The target was a TfoX/Sxy family protein with the sequence: MAVSDDFLNYVVDQLRPWGAVSVRRMFGGAGLYREGKMFGLIAEDVAYLKVDDSNRADFVKAGSAPFNPYPDKGKTTVMSYYEIPPEVLENPAELSQWAQRSFEIQGQKKEKPGKRHAKTA

The starting binder, a nanobody numbered sequentially along its chain, was: QVQLVESGGGLVQAGGSLRLSCAASGFSVDDAEMAWFRRAPGKEREFVAAIWPDPGIRFYTDSVKGRFTISRDHAKNTVSLQMNSLRPEDTAVYYCAAEVFEPGSGESTIYWGQGTRVTVSA

A model of the two together, with the target as the first chain:
């Protein structure tokens, strides 16, 4: 469940044209936040973005795998995060567009009590 | 002040089930990373499961995948660990943990409960 500093810094750097992103290292991985809302995550040096019905097709068409901590058991959950396609991650302008949609999905969630990001990238 | 109180441990036969509960006070379980760790006799404390503030983000150690489910209940401010298909090697003291992030500082604090004992007999 390690997240390397190099990969984390790379992802944050690719997102810099989009806006201020903060990172929280947690049990199991790292959360990617903007304005206190988690729009993505990193686990085992793979970066993921938040998905719902509005953007899932883009990820599926690109061949992205869902973030699934239960690959082999009968546990079925609606997958809410998908791997960022490598070509998108490598293109900050395109990454910004995909990240913006994931951030908007999270923007409809309830207000969080006064908390701020745990780490700055 | 932050407090975590585990309950629900006990003695159970292999193949059985237990549900552990962790009551939190001093913060909302929806705003913290909540986790379960366990310590078997003579071993180091090991990670079991975690649930992040974003609903649906859950992690499990390999040996419990498909058997254990972590969940939280906003109304009761609790986090639970449903343990099914228990094995003797699951015998341990189980600890609830919370990582609570401080506003504006980038700092977090990890809080631990007192633990609840689970014994799985052959």
């Amino acid at each position: 469940m390690a997240v390397s500093d190099d990969f984390l810094n790379y992802v944050v750097d690719q997102l810099r044209p989009w806006g201020a992103v903060s990172v929280r290292r947690m049990f199991g991985g790292a959360g990617l936040y903007r304005e206190g809302k988690m729009f993505g995550l990193i686990a085992e040096d793979v970066a993921y973005l938040k998905v719902d019905d509005s953007n899932r097709a883009d990820f599926v068409k690109a061949g992205s795998a869902p973030f699934n901590p239960y690959p082999d058991k009968g546990k079925t959950t609606v997958m809410s995060y998908y791997e960022i396609p490598p070509e998108v991650l490598e293109n900050p302008a395109e990454l910004s567009q995909w990240a913006q949609r994931s951030f908007e999905i999270q923007g409809q969630k309830k207000e969080k009590p006064g908390k701020r990001h745990a780490k700055t990238a | 002040q932050v407090q975590l109180v585990e309950s629900g441990g006990g003695l159970v036969q292999a193949g059985g089930s237990l549900r552990l509960s962790c009551a939190a006070s001093g913060f909302s379980v929806d705003d913290a990373e909540m986790a379960w760790f366990r310590r078997a006799p003579g071993k180091e404390r090991e990670f079991v499961a975690a649930i992040w503030p974003d609903p649906g983000i859950r992690f499990y150690t390999d040996s419990v995948k498909g058997r254990f489910t972590i969940s939280r209940d906003h109304a009761k401010n609790t986090v639970s660990l449903q343990m099914n298909s228990l094995r003797p090697e699951d015998t341990a003291v189980y600890y609830c943990a919370a990582e609570v992030f401080e506003p504006g500082s980038g700092e977090s604090t990890i809080y631990w409960g007192q633990g609840t004992r689970v014994t799985v007999s052959a």

Every structure and binding outcome described here was computed, not measured.

## Variant 1: E33R

Glu33, in the binder's CDR1, lay against target Met26 and Phe27 and hydrogen-bonded to the Phe27 backbone. The E33R variant was predicted to engage the target less strongly than the starting design did, and was dropped. It could not be placed reliably on the target, perhaps because arginine was too long for this site.

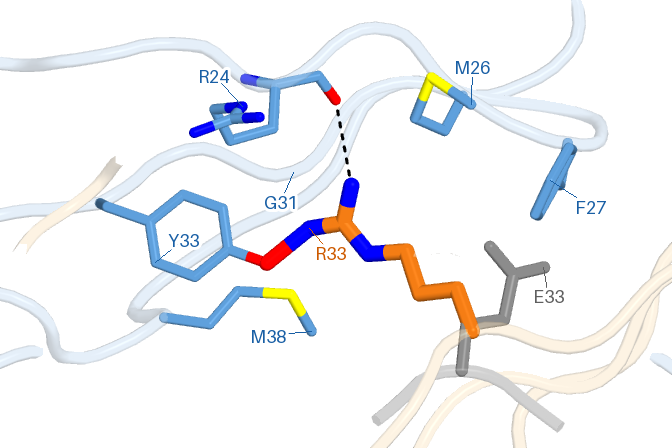
E33R near target Met26 and Phe27, with the old side chain in gray, the new one in orange and target residues in blue. Throughout, dashed lines are the polar contacts of just the one model drawn; the text goes by what most predictions agree on, which may be fewer bonds.

## Variant 2: F59S and G106I

F59S replaced a CDR2 ring that rested on target Gly28, Ala43 and Phe67, and G106I replaced a CDR3 glycine that grazed target His117. Predicted binding worsened, and neither swap was kept. No dependable binding mode emerged. Loss of the aromatic packing was a plausible cause, but the swaps were not tested separately.

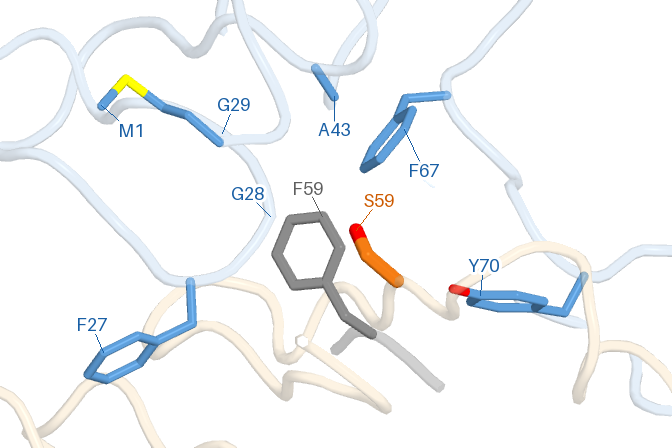
F59S among target Gly28, Ala43 and Phe67.

## Variant 3: D54W and P103E

D54W altered a CDR2 aspartate that formed a salt bridge with target Lys50 and a hydrogen bond with target Tyr81, while P103E altered a CDR3 proline with no consistent contact. In the model, this variant performed worse than the starting design and was set aside. Its placement was uncertain. Tryptophan could not supply the salt bridge, though removing the proline may also have loosened CDR3.

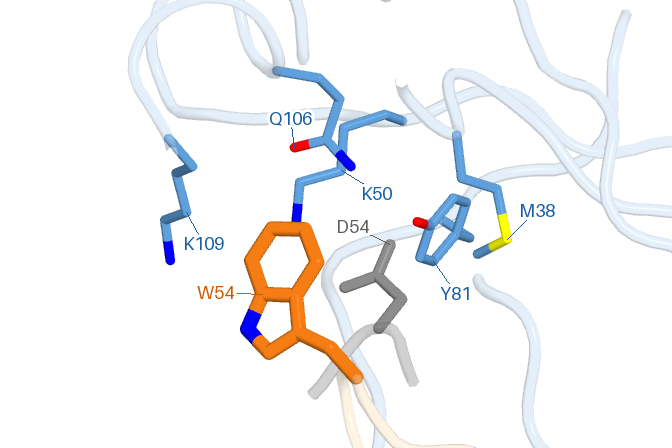
D54W near target Met38, Lys50 and Tyr81.

## Variant 4: G106T

Binder Gly106 only brushed target His117. The G106T variant was predicted to engage the target more strongly than the starting design did, and it became the working design. Thr106 found no lasting partner on the target, so the contacts did not explain the gain.

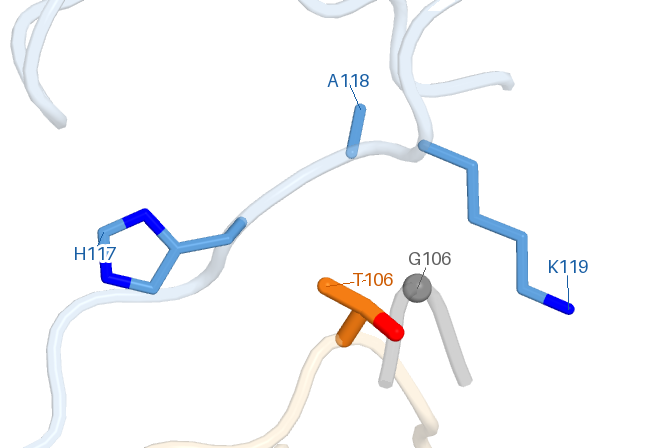
G106T with target His117, Ala118 and Lys119.

## Variant 5: E99Q

Glu99, in CDR3, made only glancing contact with target Arg25 and Met26. Computed binding with E99Q improved greatly, and the swap was carried forward. Gln99 hydrogen-bonded to the backbone of target Arg25, while binder Asp54 gained packing against target Met38 and Tyr81, and binder Thr106 against target Val23. Unlike a charged glutamate, glutamine can donate a hydrogen bond to a backbone carbonyl, which probably suited it to this stretch of strand.

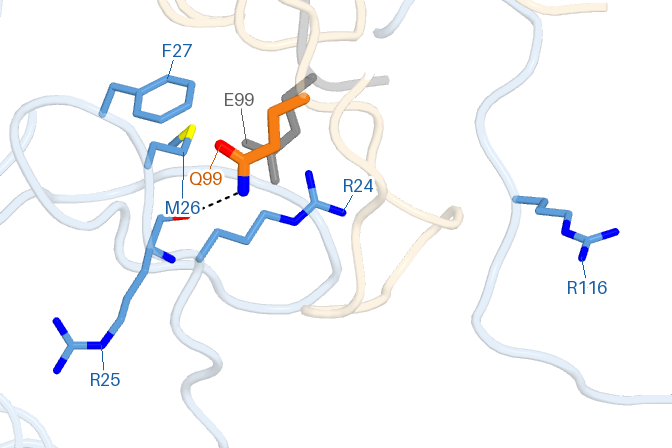
E99Q beside target Arg25, Met26 and Phe27.

## Variant 6: T106F

Binder Thr106 now rested on target Val23. The T106F variant performed worse than the working design in the prediction, so threonine stayed. Phe106 lay against target Ser22 instead, suggesting that the ring could not settle where the smaller side chain had.

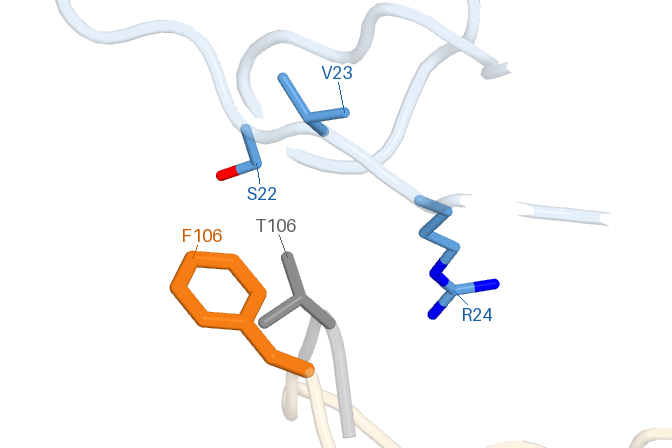
T106F beside target Ser22, Val23 and Arg24.

## Variant 7: F101D

Phe101, in CDR3, covered target Arg24 and Met26. The F101D variant was expected to engage the target less strongly than the working design did, and was discarded. Asp101 formed a salt bridge with target Arg24, but the binder shifted, its Ser105 lost a backbone hydrogen bond to that arginine, and its Asp62 approached the like-charged target Glu44. An exposed ion pair was apparently a poor exchange for aromatic packing.

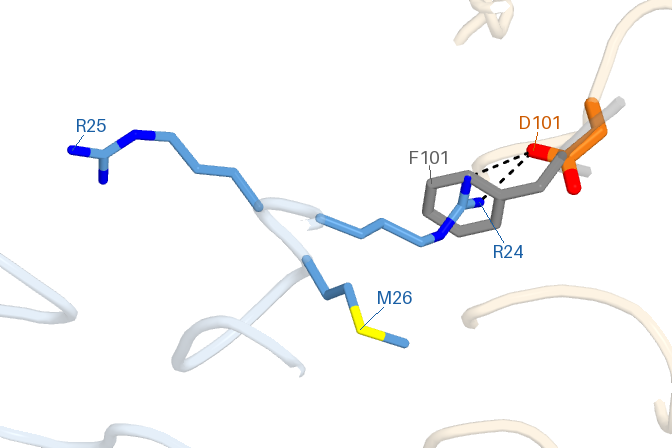
F101D beside target Arg24, Arg25 and Met26.

## Variant 8: D31Q

Asp31, in CDR1, scarcely reached target Lys112. Modelled binding with D31Q held, and the working design was left unchanged. Gln31 made no persistent contact, so the charge at this peripheral position probably mattered little.

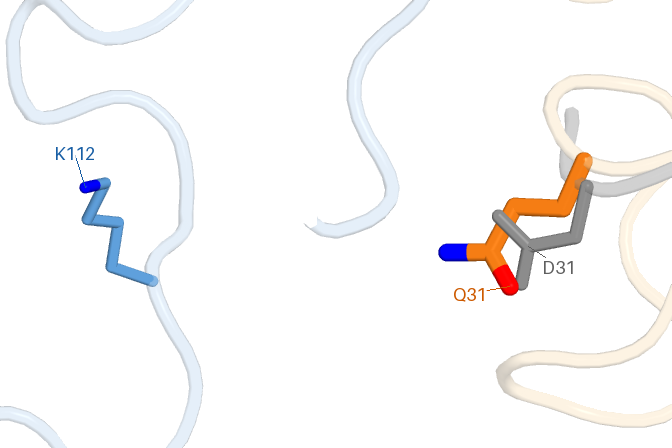
D31Q with target Lys112.

## Variant 9: E33T and G56T

E33T shortened the binder residue that met target Met26 and Phe27, and G56T added a side chain at a CDR2 position with no regular contact. The variant was predicted to perform better than the working design, and both swaps were adopted. Thr33 kept the packing but gave up the hydrogen bond to the Phe27 backbone, and Thr56 skimmed target Phe67, Pro69, Ser80 and Tyr81. Target Phe27 left binder Phe47 and met binder Ala50 and Ala97. Its ring may have been better seated, although neither swap could be credited alone.

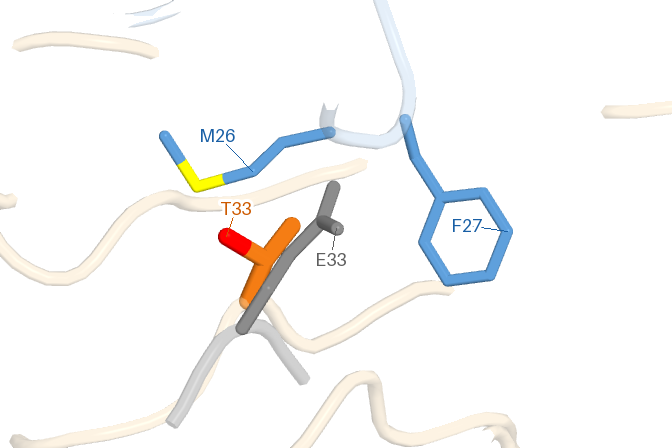
E33T beside target Met26 and Phe27.

## Variant 10: Q99Y

Binder Gln99 now hydrogen-bonded to the backbone of target Arg25 and Phe27 and lay against Met26 and Phe27. The Q99Y variant was predicted to engage the target far less strongly than the working design did, and was rejected. Tyr99 hardly met target Phe27, which lost binder Thr33 and Ala35 as partners and gained binder Phe47 and Trp52. The bulky ring probably disturbed this pocket as well as removing the hydrogen bonds.

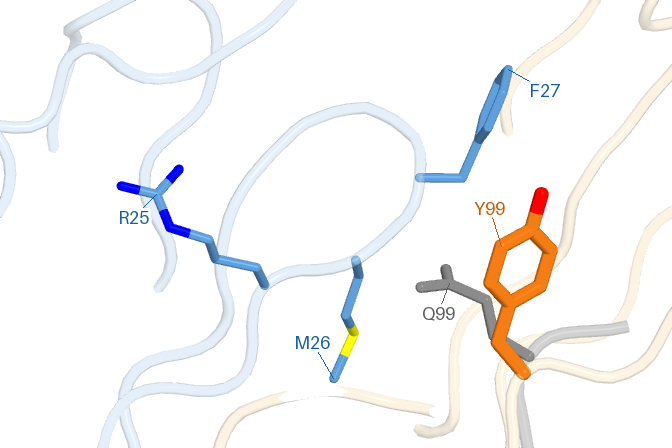
Q99Y beside target Arg25, Met26 and Phe27.

## Variant 11: T33V and G104D

Binder Thr33 sat against target Met26 and Phe27, and Gly104, in CDR3, lightly touched target Arg24. Predicted binding with T33V and G104D held, and the pair was not adopted. Val33 preserved the packing, which suggested that threonine's hydroxyl was dispensable. Asp104 still only grazed target Arg24, though binder Glu102 gained a backbone hydrogen bond to it.

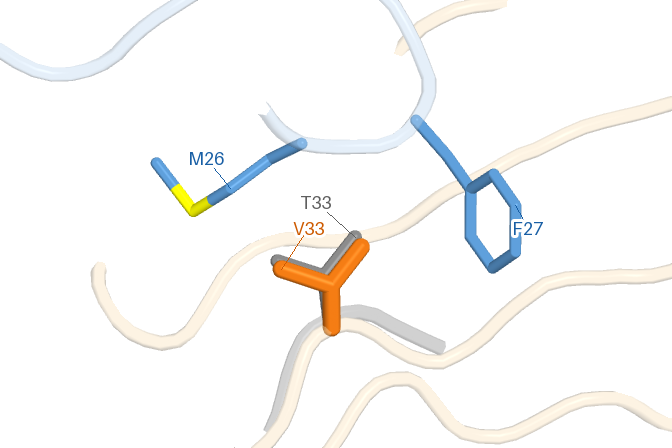
T33V beside target Met26 and Phe27.

## Variant 12: F101D and T106D

F101D and T106D introduced acids where the binder had leaned on target Arg24 and Met26, and on target Val23, respectively. As computed, the variant performed worse than the working design and was dropped. Asp101 again formed a salt bridge with target Arg24, which Asp106 merely brushed. The binder shifted and lost its Ser105 hydrogen bond, as with F101D alone, so that swap was the likelier cause.

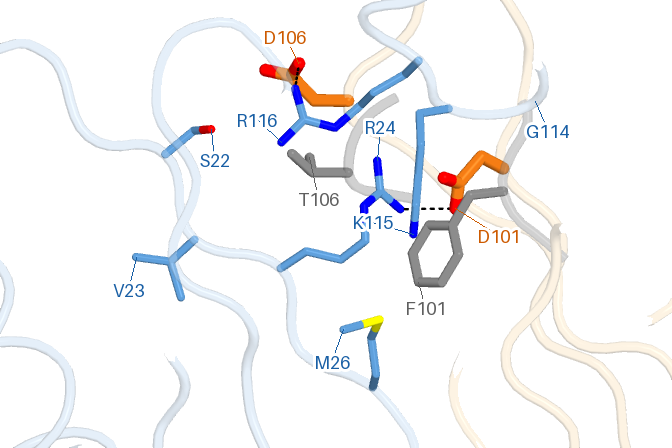
F101D and T106D near target Val23, Arg24 and Met26.

## Variant 13: G104I and S105D

Binder Gly104 skirted target Arg24, and binder Ser105 made a backbone hydrogen bond to it. The variant carrying G104I and S105D was predicted to engage the target about as strongly as the working design did, and was not taken further. Ile104 had no stable contact, and Asp105 kept the bond without adding a salt bridge. Neither side chain appeared to contribute much.

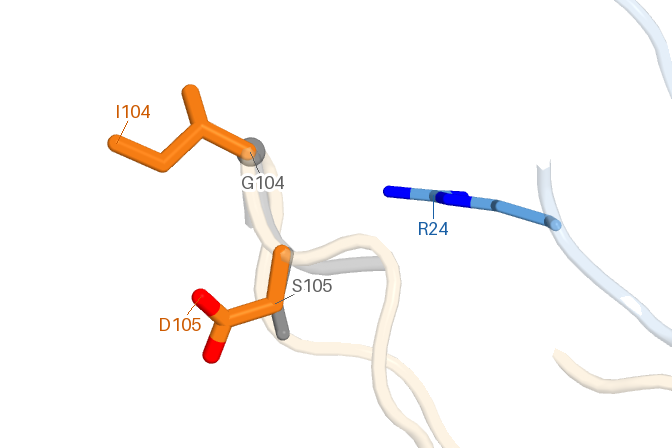
S105D and G104I with target Arg24.

## Variant 14: T33P and T106D

Binder Thr33 contacted target Met26 and Phe27, and binder Thr106 contacted target Val23. With T33P and T106D, computed binding held, and both threonines were retained. Pro33 packed as threonine had, and Asp106 lay against target Val23 and Arg24, forming a salt bridge with the latter. Binder Ile57, however, lost touch with target Met38. Gains and losses may have cancelled, or each may have been small.

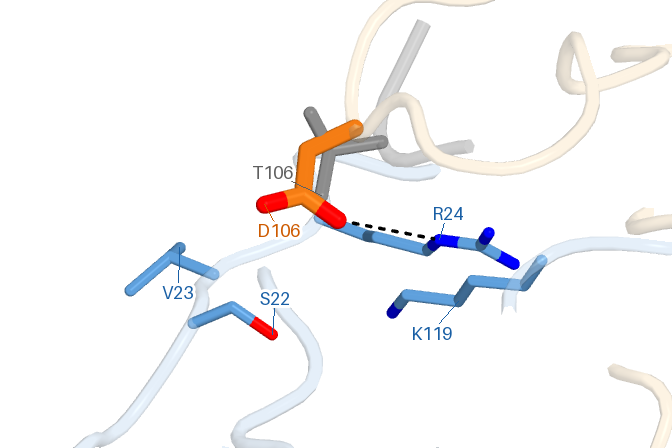
T106D near target Ser22, Val23 and Arg24.

## Variant 15: T56S

Binder Thr56 lay at the fringe of target Phe67, Pro69, Ser80 and Tyr81. The modelled T56S variant performed on par with the working design and did not replace it. Ser56 made the same faint contacts, implying that threonine's methyl group added little.

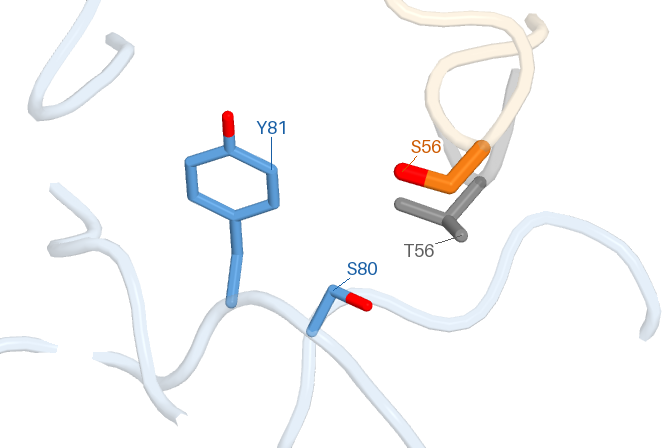
T56S near target Ser80 and Tyr81.

## Variant 16: W52T and S105A

Trp52, in CDR2, nestled among target Met26, Gly29, Ala30, Gly31, Met38 and Leu41 and hydrogen-bonded to the Phe27 backbone, while binder Ser105 made its backbone bond to target Arg24. With W52T and S105A, the binder was predicted to engage the target far less strongly than the working design did, and both swaps were discarded. Thr52 reached only Met26, and Ala105 only grazed Arg24. Binder Phe101 and Thr106 also parted from target Met26 and Val23, respectively. Threonine was probably too small to cover the surface that the indole had occupied.

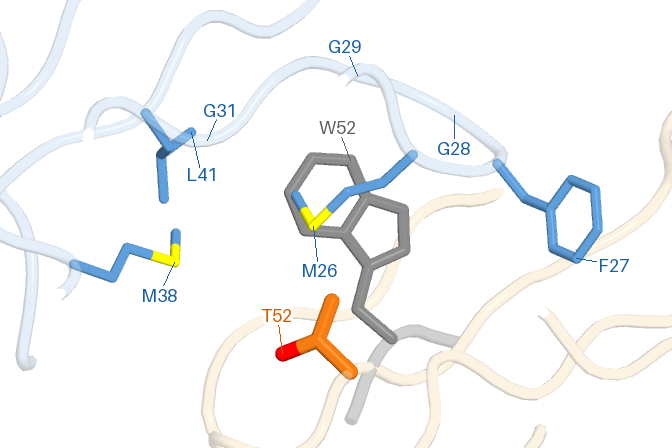
W52T among target Met26, Gly29, Gly31, Met38 and Leu41.

## Variant 17: S105A

Made alone, S105A removed the hydroxyl from the binder serine that bonded to target Arg24. Predicted binding held, and the working design stood. Ala105 retained the backbone hydrogen bond, which pointed to W52T as the main source of the preceding loss.

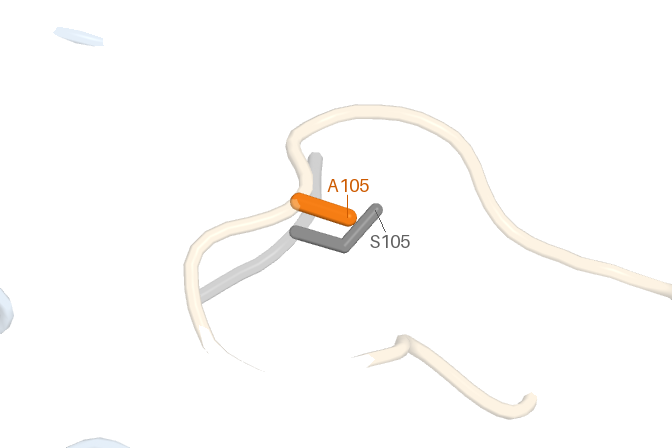
S105A, with no target residue close enough to be drawn.

## Variant 18: S105T

S105T placed a branched side chain at the same binder position, the site of the backbone bond to target Arg24. The variant was predicted to perform on par with the working design and was not adopted. Thr105 kept the bond, and binder Thr106 gained packing against that arginine. A bond made through the backbone would explain why aspartate, alanine and threonine were all tolerated.

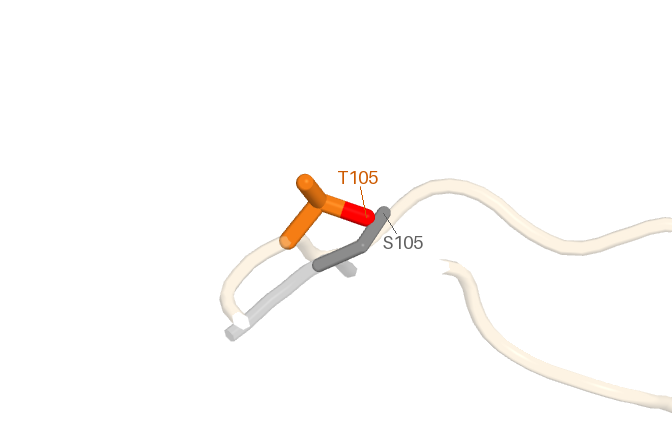
S105T, with no target residue near enough to be shown.

## What the predictions favored

The best design carried E33T, G56T, E99Q and G106T, and its predicted binding was far better than that of the starting design. Its sequence was: QVQLVESGGGLVQAGGSLRLSCAASGFSVDDATMAWFRRAPGKEREFVAAIWPDPTIRFYTDSVKGRFTISRDHAKNTVSLQMNSLRPEDTAVYYCAAQVFEPGSTESTIYWGQGTRVTVSA

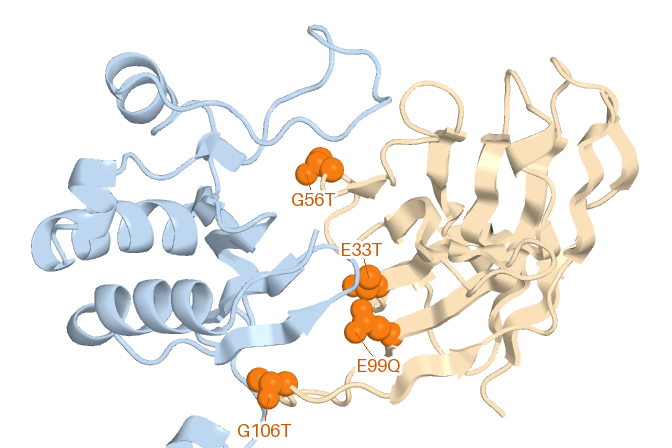
The final complex, with the target in pale blue, the binder in pale orange and side chains that differ from the start as orange spheres.

The predictions favored a binder that enclosed target Phe27, here with Thr33, Ala35, Phe37, Ala50, Ala97, Gln99 and Ile110. Binder position 33 suited a compact residue such as threonine, valine or proline, and position 99 suited glutamine, whose amide could bond to the target backbone. Large aromatic side chains were preferred at binder position 52, over target Met26, Met38 and Leu41, and at position 101, over target Arg24 and Met26. Binder Asp54, paired with target Lys50, and binder Phe59, against target Phe67, also seemed worth preserving, although each was changed only alongside another swap. Threonine served better than glycine or phenylalanine at binder position 106, whereas positions 31, 104 and 105 tolerated the replacements tried, and position 56 accepted serine as readily as threonine.

The predictions disfavored arginine at binder position 33, tyrosine at 99, a small residue at 52, and trading the aromatic packing at 101 for a salt bridge. Overall, close fit and hydrogen bonds to the target backbone appeared to matter more than added charge pairs.